Nanobody replacements against a Bacillaceae metal transporter

A lysine on the first strand of the target, a metal transporter from Bacillaceae, is the landmark of this site: every CDR loop of the starting nanobody reaches it. All structures and binding effects described here come from prediction, and none has been measured.

The target sequence, which may be a single domain of the transporter: MATVKFQLEPLTCPSCVHKIEKALNKMDGVEEAKVLFNSSKVKATFHEETVSAEKLQETIEKLGYPVID

The starting binder, a 125-residue VHH: QVQLQESGGGLVQAGGSLRLSCAASGHAQYIWITGWFRQAPGKEREFVGAIDWEDGETSYADSVKDRFTISRDNAKNTVYLEMNNLKPEDTAVYYCAATKYWVDAPYSASFYKYWGQGTQVTVSS

Predicted structure:
Amino acid sequence: MATVKFQLEPLTCPSCVHKIEKALNKMDGVEEAKVLFNSSKVKATFHEETVSAEKLQETIEKLGYPVID
Amino acid sequence: QVQLQESGGGLVQAGGSLRLSCAASGHAQYIWITGWFRQAPGKEREFVGAIDWEDGETSYADSVKDRFTISRDNAKNTVYLEMNNLKPEDTAVYYCAATKYWVDAPYSASFYKYWGQGTQVTVSS
Repeated sequence: MATVKFQLEPLTCPSCVHKIEKALNKMDGVEEAKVLFNSSKVKATFHEETVSAEKLQETIEKLGYPVID
Repeated sequence: QVQLQESGGGLVQAGGSLRLSCAASGHAQYIWITGWFRQAPGKEREFVGAIDWEDGETSYADSVKDRFTISRDNAKNTVYLEMNNLKPEDTAVYYCAATKYWVDAPYSASFYKYWGQGTQVTVSS
């Protein structure tokens, strides 16, 4: 298992948090995903043999939340 | 959007010391982890060590652990690799790199998006 943190552009709404967490937590191989609203970061723990950090980032961006990388 | 430039390489006698610098420019405030890698002629690039910009925590390859120290200067957006008790087998091109995101075990080059051009370190006997 691995843990990553992504920096997002500033989040402005509580529904953004729930939307991101719901999408990530339902992905196969994701153990836990948490949005840190005050800092606009996403912390995810996942099984790297099942899903990649790049796929997690892609999922966040497809929801409309750019990742600063 | 991040540019990295190494400096401080050169020729040194075995047992000697060098300090390398890795200066970051561009969007340097978003750097999570800076790592050092090295590549000797005819060998694959290998992890040397890394520093977390948020808390200053460092990690090192076993081959360098008690001889090399990584530190940072936040005001200058610069990371240093202090190399002591150098051996001929430390001869390599040294690269600094910055990760795409924060990761808890940043040992693989695949985690790094931004790379410097490298600086040569040569340790003579």

Numbering runs sequentially along each chain and follows no antibody scheme. The landmark lysine is target K5, met by binder W32 in CDR1, E54 in CDR2 and W102 in CDR3. Binder residues 101 to 104 run along the same strand, with W102 and D104 pairing backbone to backbone with target K5 and T3. Binder K100 and Y101 reach the target's own E54 in a helix, while binder Y30, K113 and Y114 meet I68 and D69 at the end of the target chain. Each variant is built on the best design so far, called the working design, and compared with it.

Variant 1. The binder with Y30H, in CDR1, is predicted to outbind the starting design. Histidine rests against target I68 just as tyrosine does, and the contacts that change lie elsewhere. Binder D104 and F111 both come to touch target A2, D104 adds a hydrogen bond to target T3, and binder K113 loses its salt bridge to target D69. The smaller ring may let the binder settle closer to the start of the target strand. Y30H enters the working design.

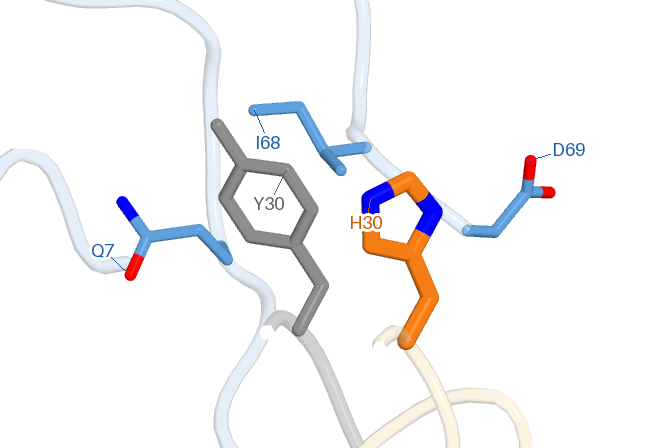
Y30H beside target Q7, I68 and D69, with the old side chain in gray, the new one in orange and the target's residues in blue. Dashes in these pictures mark polar contacts in a single prediction; the text counts only contacts that most of the models share.

Variant 2. For D104E in CDR3, the prediction is far looser binding. The aspartate lies against target A2 and T3 and hydrogen-bonds to both the backbone and the side chain of T3. With glutamate, the binder cannot be placed reliably on the target. The charge is unchanged, so the extra methylene is the likely problem, perhaps carrying the carboxylate past its partners. D104 stays.

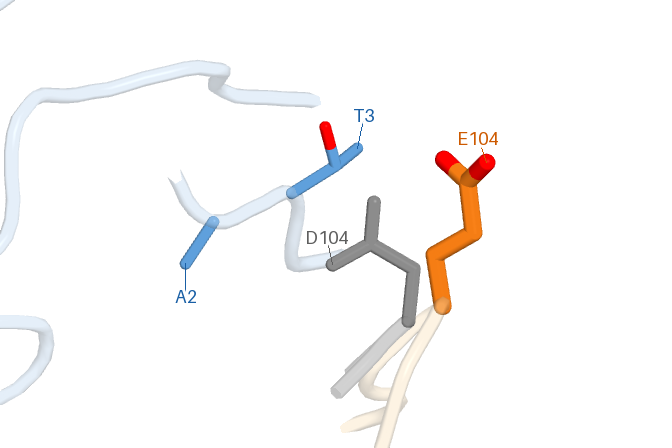
D104E with target A2 and T3.

Variant 3. Computed against the working design, A105Q in CDR3 is positive for binding. Alanine has no lasting contact with the target, whereas glutamine is long enough to lie against target A2 and hydrogen-bond to the backbone of M1. Binder D104 gives up its bond to the T3 side chain but keeps its hold on the backbone. The gain plausibly comes from extending the interface to the tip of the target chain. A105Q is carried forward.

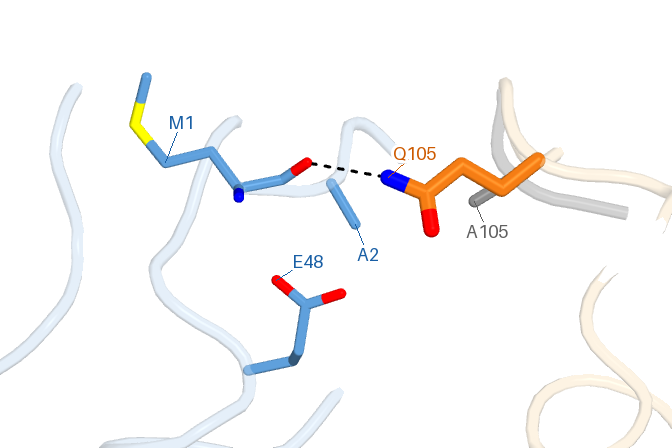
A105Q with target M1, A2 and E48.

Variant 4. W32F in CDR1 produces looser predicted binding than the working design. Both rings lie against target Q7, so the contacts alone do not explain the drop. The larger indole may simply cover this polar part of the sheet better. The tryptophan is retained.

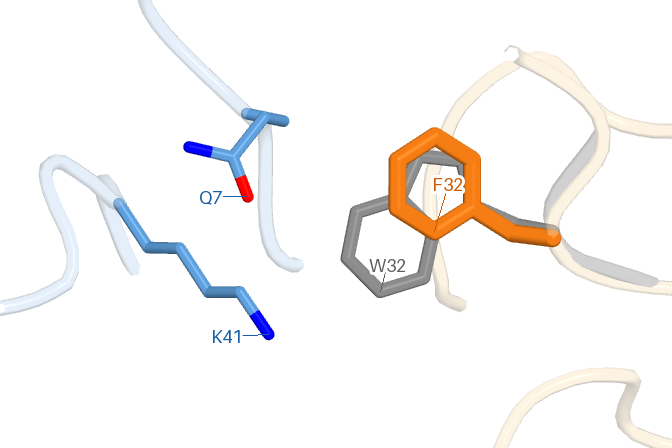
W32F with target Q7 and K41.

Variant 5. Together, H30R in CDR1 and V103M in CDR3 leave the modelled binder far less sticky toward the target. Beforehand, the histidine touches target I68 and D69 and the valine sits against target V4; afterward, no dependable arrangement of the complex emerges. Each replacement puts a long, flexible side chain where a compact one fitted, and either or both could be responsible. Neither is kept.

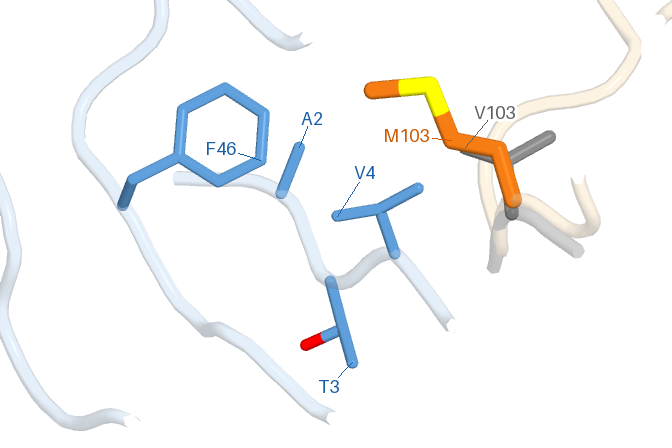
V103M with target A2, T3, V4 and F46.

Variant 6. The binder with W102A is predicted to underperform the working design by a wide margin. This CDR3 tryptophan stretches across target T3, V4 and K5 while its backbone pairs with that of K5. Alanine could in principle make the same backbone bond, yet the binder no longer finds a convincing position. This suggests that the strand pairing depends on the large ring covering it. W102 stays.

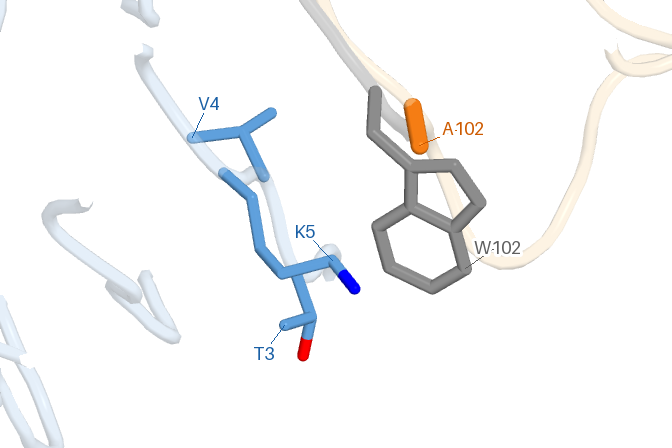
W102A, laid onto the earlier design's pose, with target T3, V4 and K5.

Variant 7. D104Y is expected to bind far more loosely than the working design. The aspartate's contacts with target A2 and the T3 backbone give way to a complex whose geometry is uncertain. Tyrosine is bulky and uncharged, and its hydroxyl lies far beyond the reach of the original carboxylate. As with glutamate, a poor fit to a short-range hydrogen bond is a reasonable reading. The replacement is dropped.

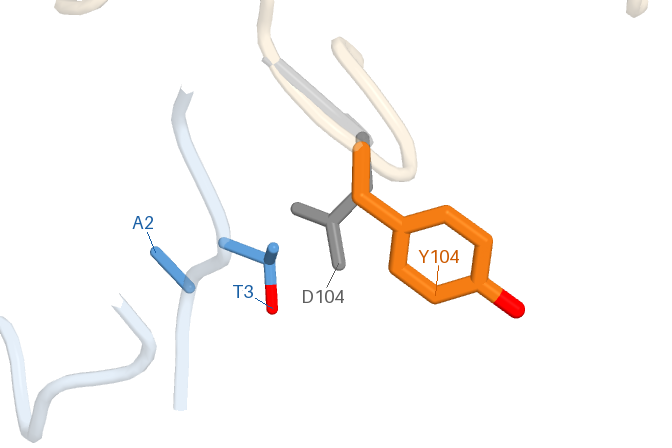
D104Y with target A2 and T3.

Variant 8. H30Y, which restores the starting residue, is computed to be negative for binding. Either ring touches target I68 and D69, so the partners offer no explanation. The result does agree with variant 1, showing that the predicted preference for histidine holds with binder Q105 present. H30 remains.

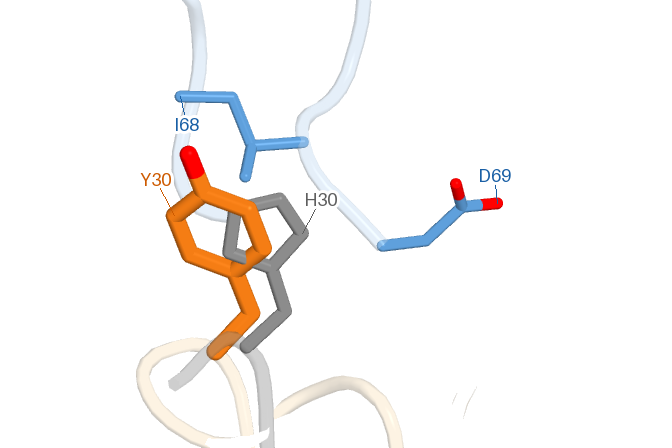
H30Y with target I68 and D69.

Variant 9. Y101R in CDR3 gives weaker predicted binding than the working design. Tyrosine sits on a nonpolar patch formed by target V4, F6 and A53. Arginine keeps V4 and F6, leaves A53, forms salt bridges with target E54 and D69, and hydrogen-bonds to target Q57. Nearby, binder W32 gains target K5 and binder K113 regains D69, but binder H30 and K100 lose D69 and binder V103 loses target V4. The new polar bonds apparently do not repay the disturbed packing and the cost of bringing a charge onto a greasy patch. The arginine is not adopted.

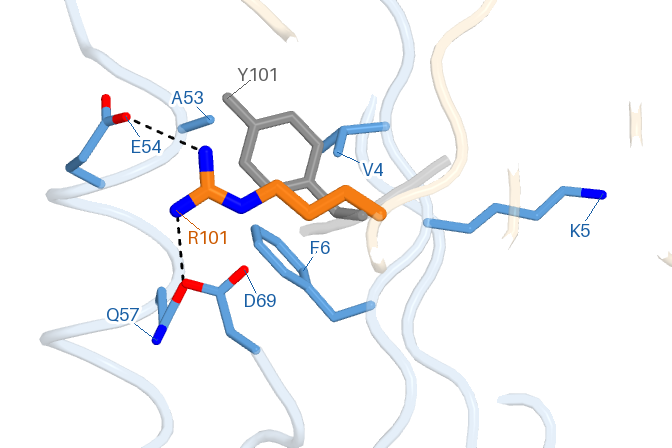
Y101R with target V4, K5, F6, A53, E54, Q57 and D69.

Variant 10. D104T makes the binder much less sticky in the prediction. Where aspartate holds target A2 and T3, threonine yields no trustworthy placement of the binder. Threonine is small and polar, so excess size cannot account for every failure here. Taken with glutamate and tyrosine, it suggests that the position needs a carboxylate at just the reach of aspartate. D104 again stays.

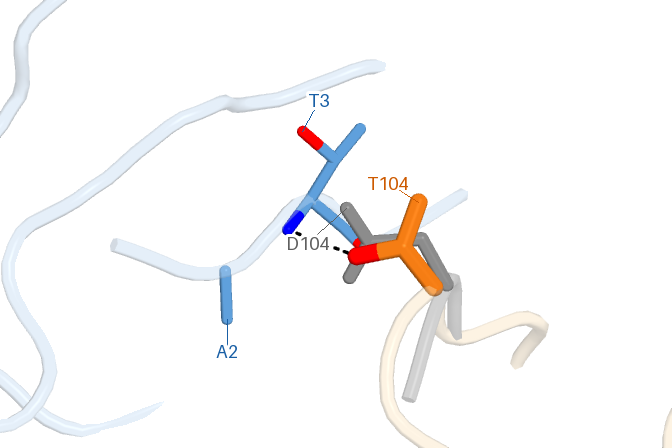
D104T with target A2 and T3.

Variant 11. The binder with F111H in CDR3 is predicted to match the working design. Phenylalanine touches target A2, and histidine exchanges that contact for a hydrogen bond to target E48. A small nonpolar contact and a polar one seem to be worth about the same in this setting. With no clear gain, F111 is retained.

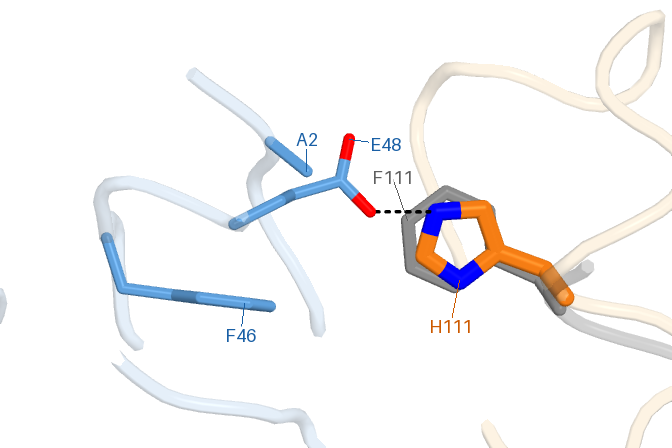
F111H with target A2, F46 and E48.

Variant 12. For K100T with Y101I, both in CDR3, the prediction is far tighter binding. The lysine forms a salt bridge with target D69 and a hydrogen bond with target Q57, while threonine merely rests against D69. Isoleucine keeps the tyrosine's contacts with target V4 and F6 but not with A53. Binder W32 picks up target K5, binder K113 takes over the salt bridge to D69, and binder H30 loses its contact with D69.

Shorter, beta-branched residues favor an extended backbone and may seat the loop more snugly along the target strand. The same shifts at W32, K113 and H30 accompany Y101R, so they are unlikely to explain the gain by themselves. Neither replacement is tested alone, and the credit belongs to the pair. Both enter the working design.

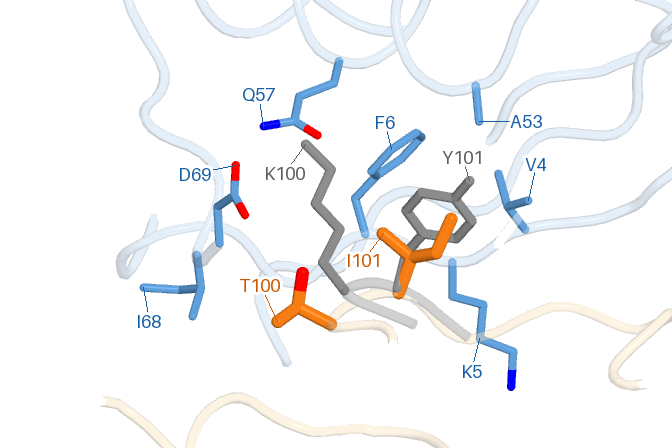
K100T and Y101I with target V4, K5, F6, A53, Q57, I68 and D69.

Variant 13. Computed against this new working design, T100F with Y114G in CDR3 is strongly negative for binding. Phenylalanine touches target D69 as threonine does, and glycine loses the tyrosine's faint contact with that residue. More distant contacts also go: binder W32 with target K5, binder D104 with target A2, and the salt bridge from binder E54 to target K41. Added bulk at 100 or added flexibility at 114 could shift the whole binder, but the effects cannot be separated. Both are discarded.

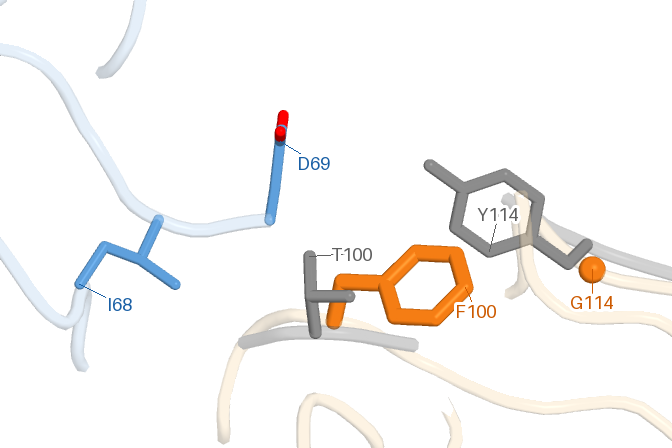
T100F and Y114G with target I68 and D69.

Variant 14. Y114H alone produces looser predicted binding. Tyrosine only grazes target D69, and histidine has no consistent contact with the target. The neighboring binder K113 also loses its salt bridge to D69. The tyrosine may therefore matter mostly as a support for this end of CDR3, a role that glycine would not fill either. Y114 stays.

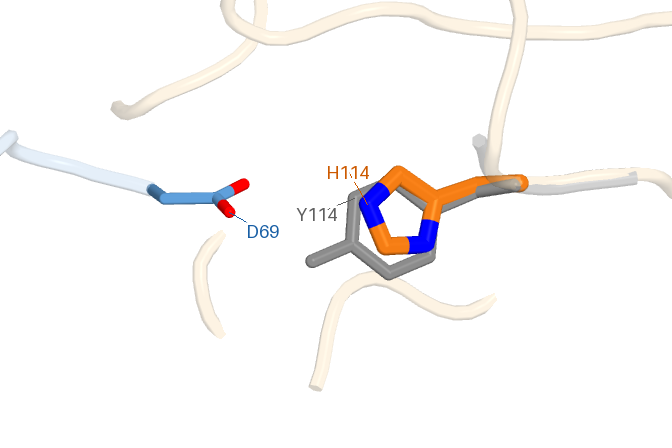
Y114H with target D69.

Variant 15. V103I in CDR3 renders the modelled binder less sticky toward the target. Valine sits squarely against target V4, whereas isoleucine only brushes T3 and V4. A larger residue making less contact suggests that there is little spare room between the paired positions 102 and 104. That would also fit the variant containing V103M, though it does not prove methionine responsible there. V103 is kept.

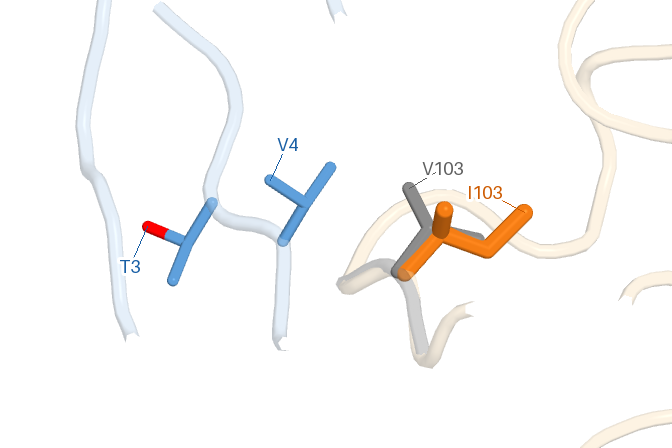
V103I with target T3 and V4.

Variant 16. The binder with F111N is predicted to fall far short of the working design. By now the phenylalanine nestles among target A2, V4, F46 and A53, and with asparagine the binder has no well-defined position. Histidine, which is tolerated in variant 11, keeps a flat aromatic ring that asparagine lacks, so the ring may be what matters. That comparison comes from an earlier design in which F111 touches only A2, and the tolerance may not carry over. F111 stays.

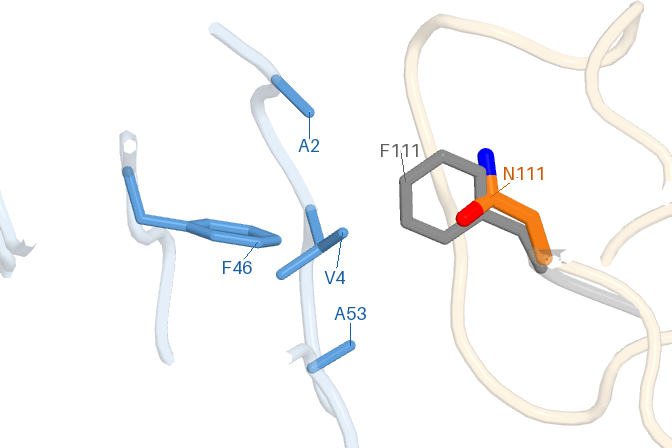
F111N, laid onto the earlier design's pose, with target A2, V4, F46 and A53.

Variant 17. W102D with D104S is expected to bind far more loosely than the working design. The original CDR3 residues cover target A2 through K5 and supply the backbone pairing, and without them the predicted complex is unreliable. Losing the indole and losing the position 104 carboxylate are each damaging in earlier variants, so either might suffice here. Neither replacement is carried forward.

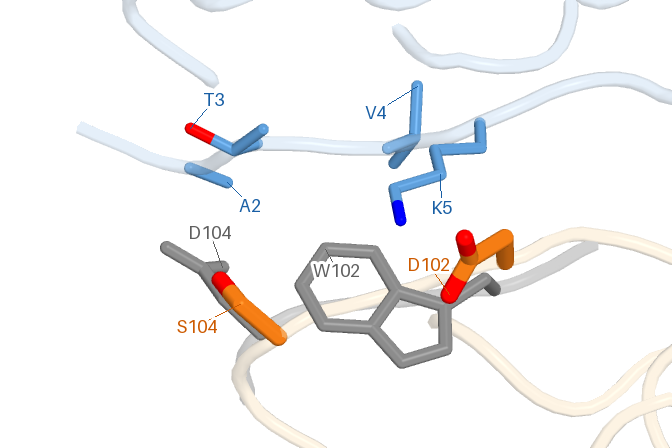
W102D and D104S, laid onto the earlier design's pose, with target A2, T3, V4 and K5.

The best design overall is variant 12, which carries Y30H, K100T, Y101I and A105Q. It is predicted to bind far better than the starting nanobody, and its interface is modelled with confidence.

The final sequence: QVQLQESGGGLVQAGGSLRLSCAASGHAQHIWITGWFRQAPGKEREFVGAIDWEDGETSYADSVKDRFTISRDNAKNTVYLEMNNLKPEDTAVYYCAATTIWVDQPYSASFYKYWGQGTQVTVSS

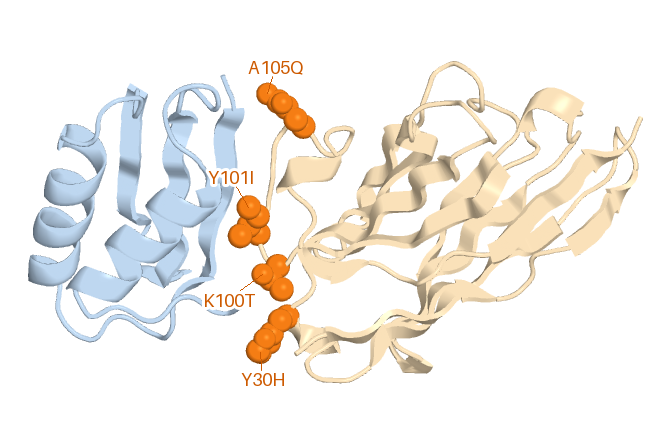
The whole final complex, with the target in pale blue, the binder in pale orange and the side chains that differ from the start as orange spheres.

Above all, the predictions favor a CDR3 that pairs with the target's first strand at T3 and K5. The binder needs the broad ring of W102 over that strand, the compact V103 against target V4, and the short carboxylate of D104 at the T3 backbone. Q105 extends the contact to target M1 and A2. The neighboring nonpolar surface suits an aromatic F111 against target A2, V4, F46 and A53, and the small, branched T100 and I101, favored as a pair, put isoleucine on target V4 and F6.

At the edges, the predictions prefer histidine to tyrosine at binder position 30, beside target I68 and D69, and tryptophan to phenylalanine at 32, over target K5 and K41. They also favor keeping Y114 next to the salt bridge from binder K113 to target D69. That bridge and the one from binder E54 to target K41 are present in the final model, though neither binder residue is tested directly. The changes to avoid are shrinking W102, replacing D104, enlarging V103, removing the ring at 111, and adding charge at 101 for the sake of salt bridges. In these models, a close fit along the strand counts for more than extra polar bonds around it.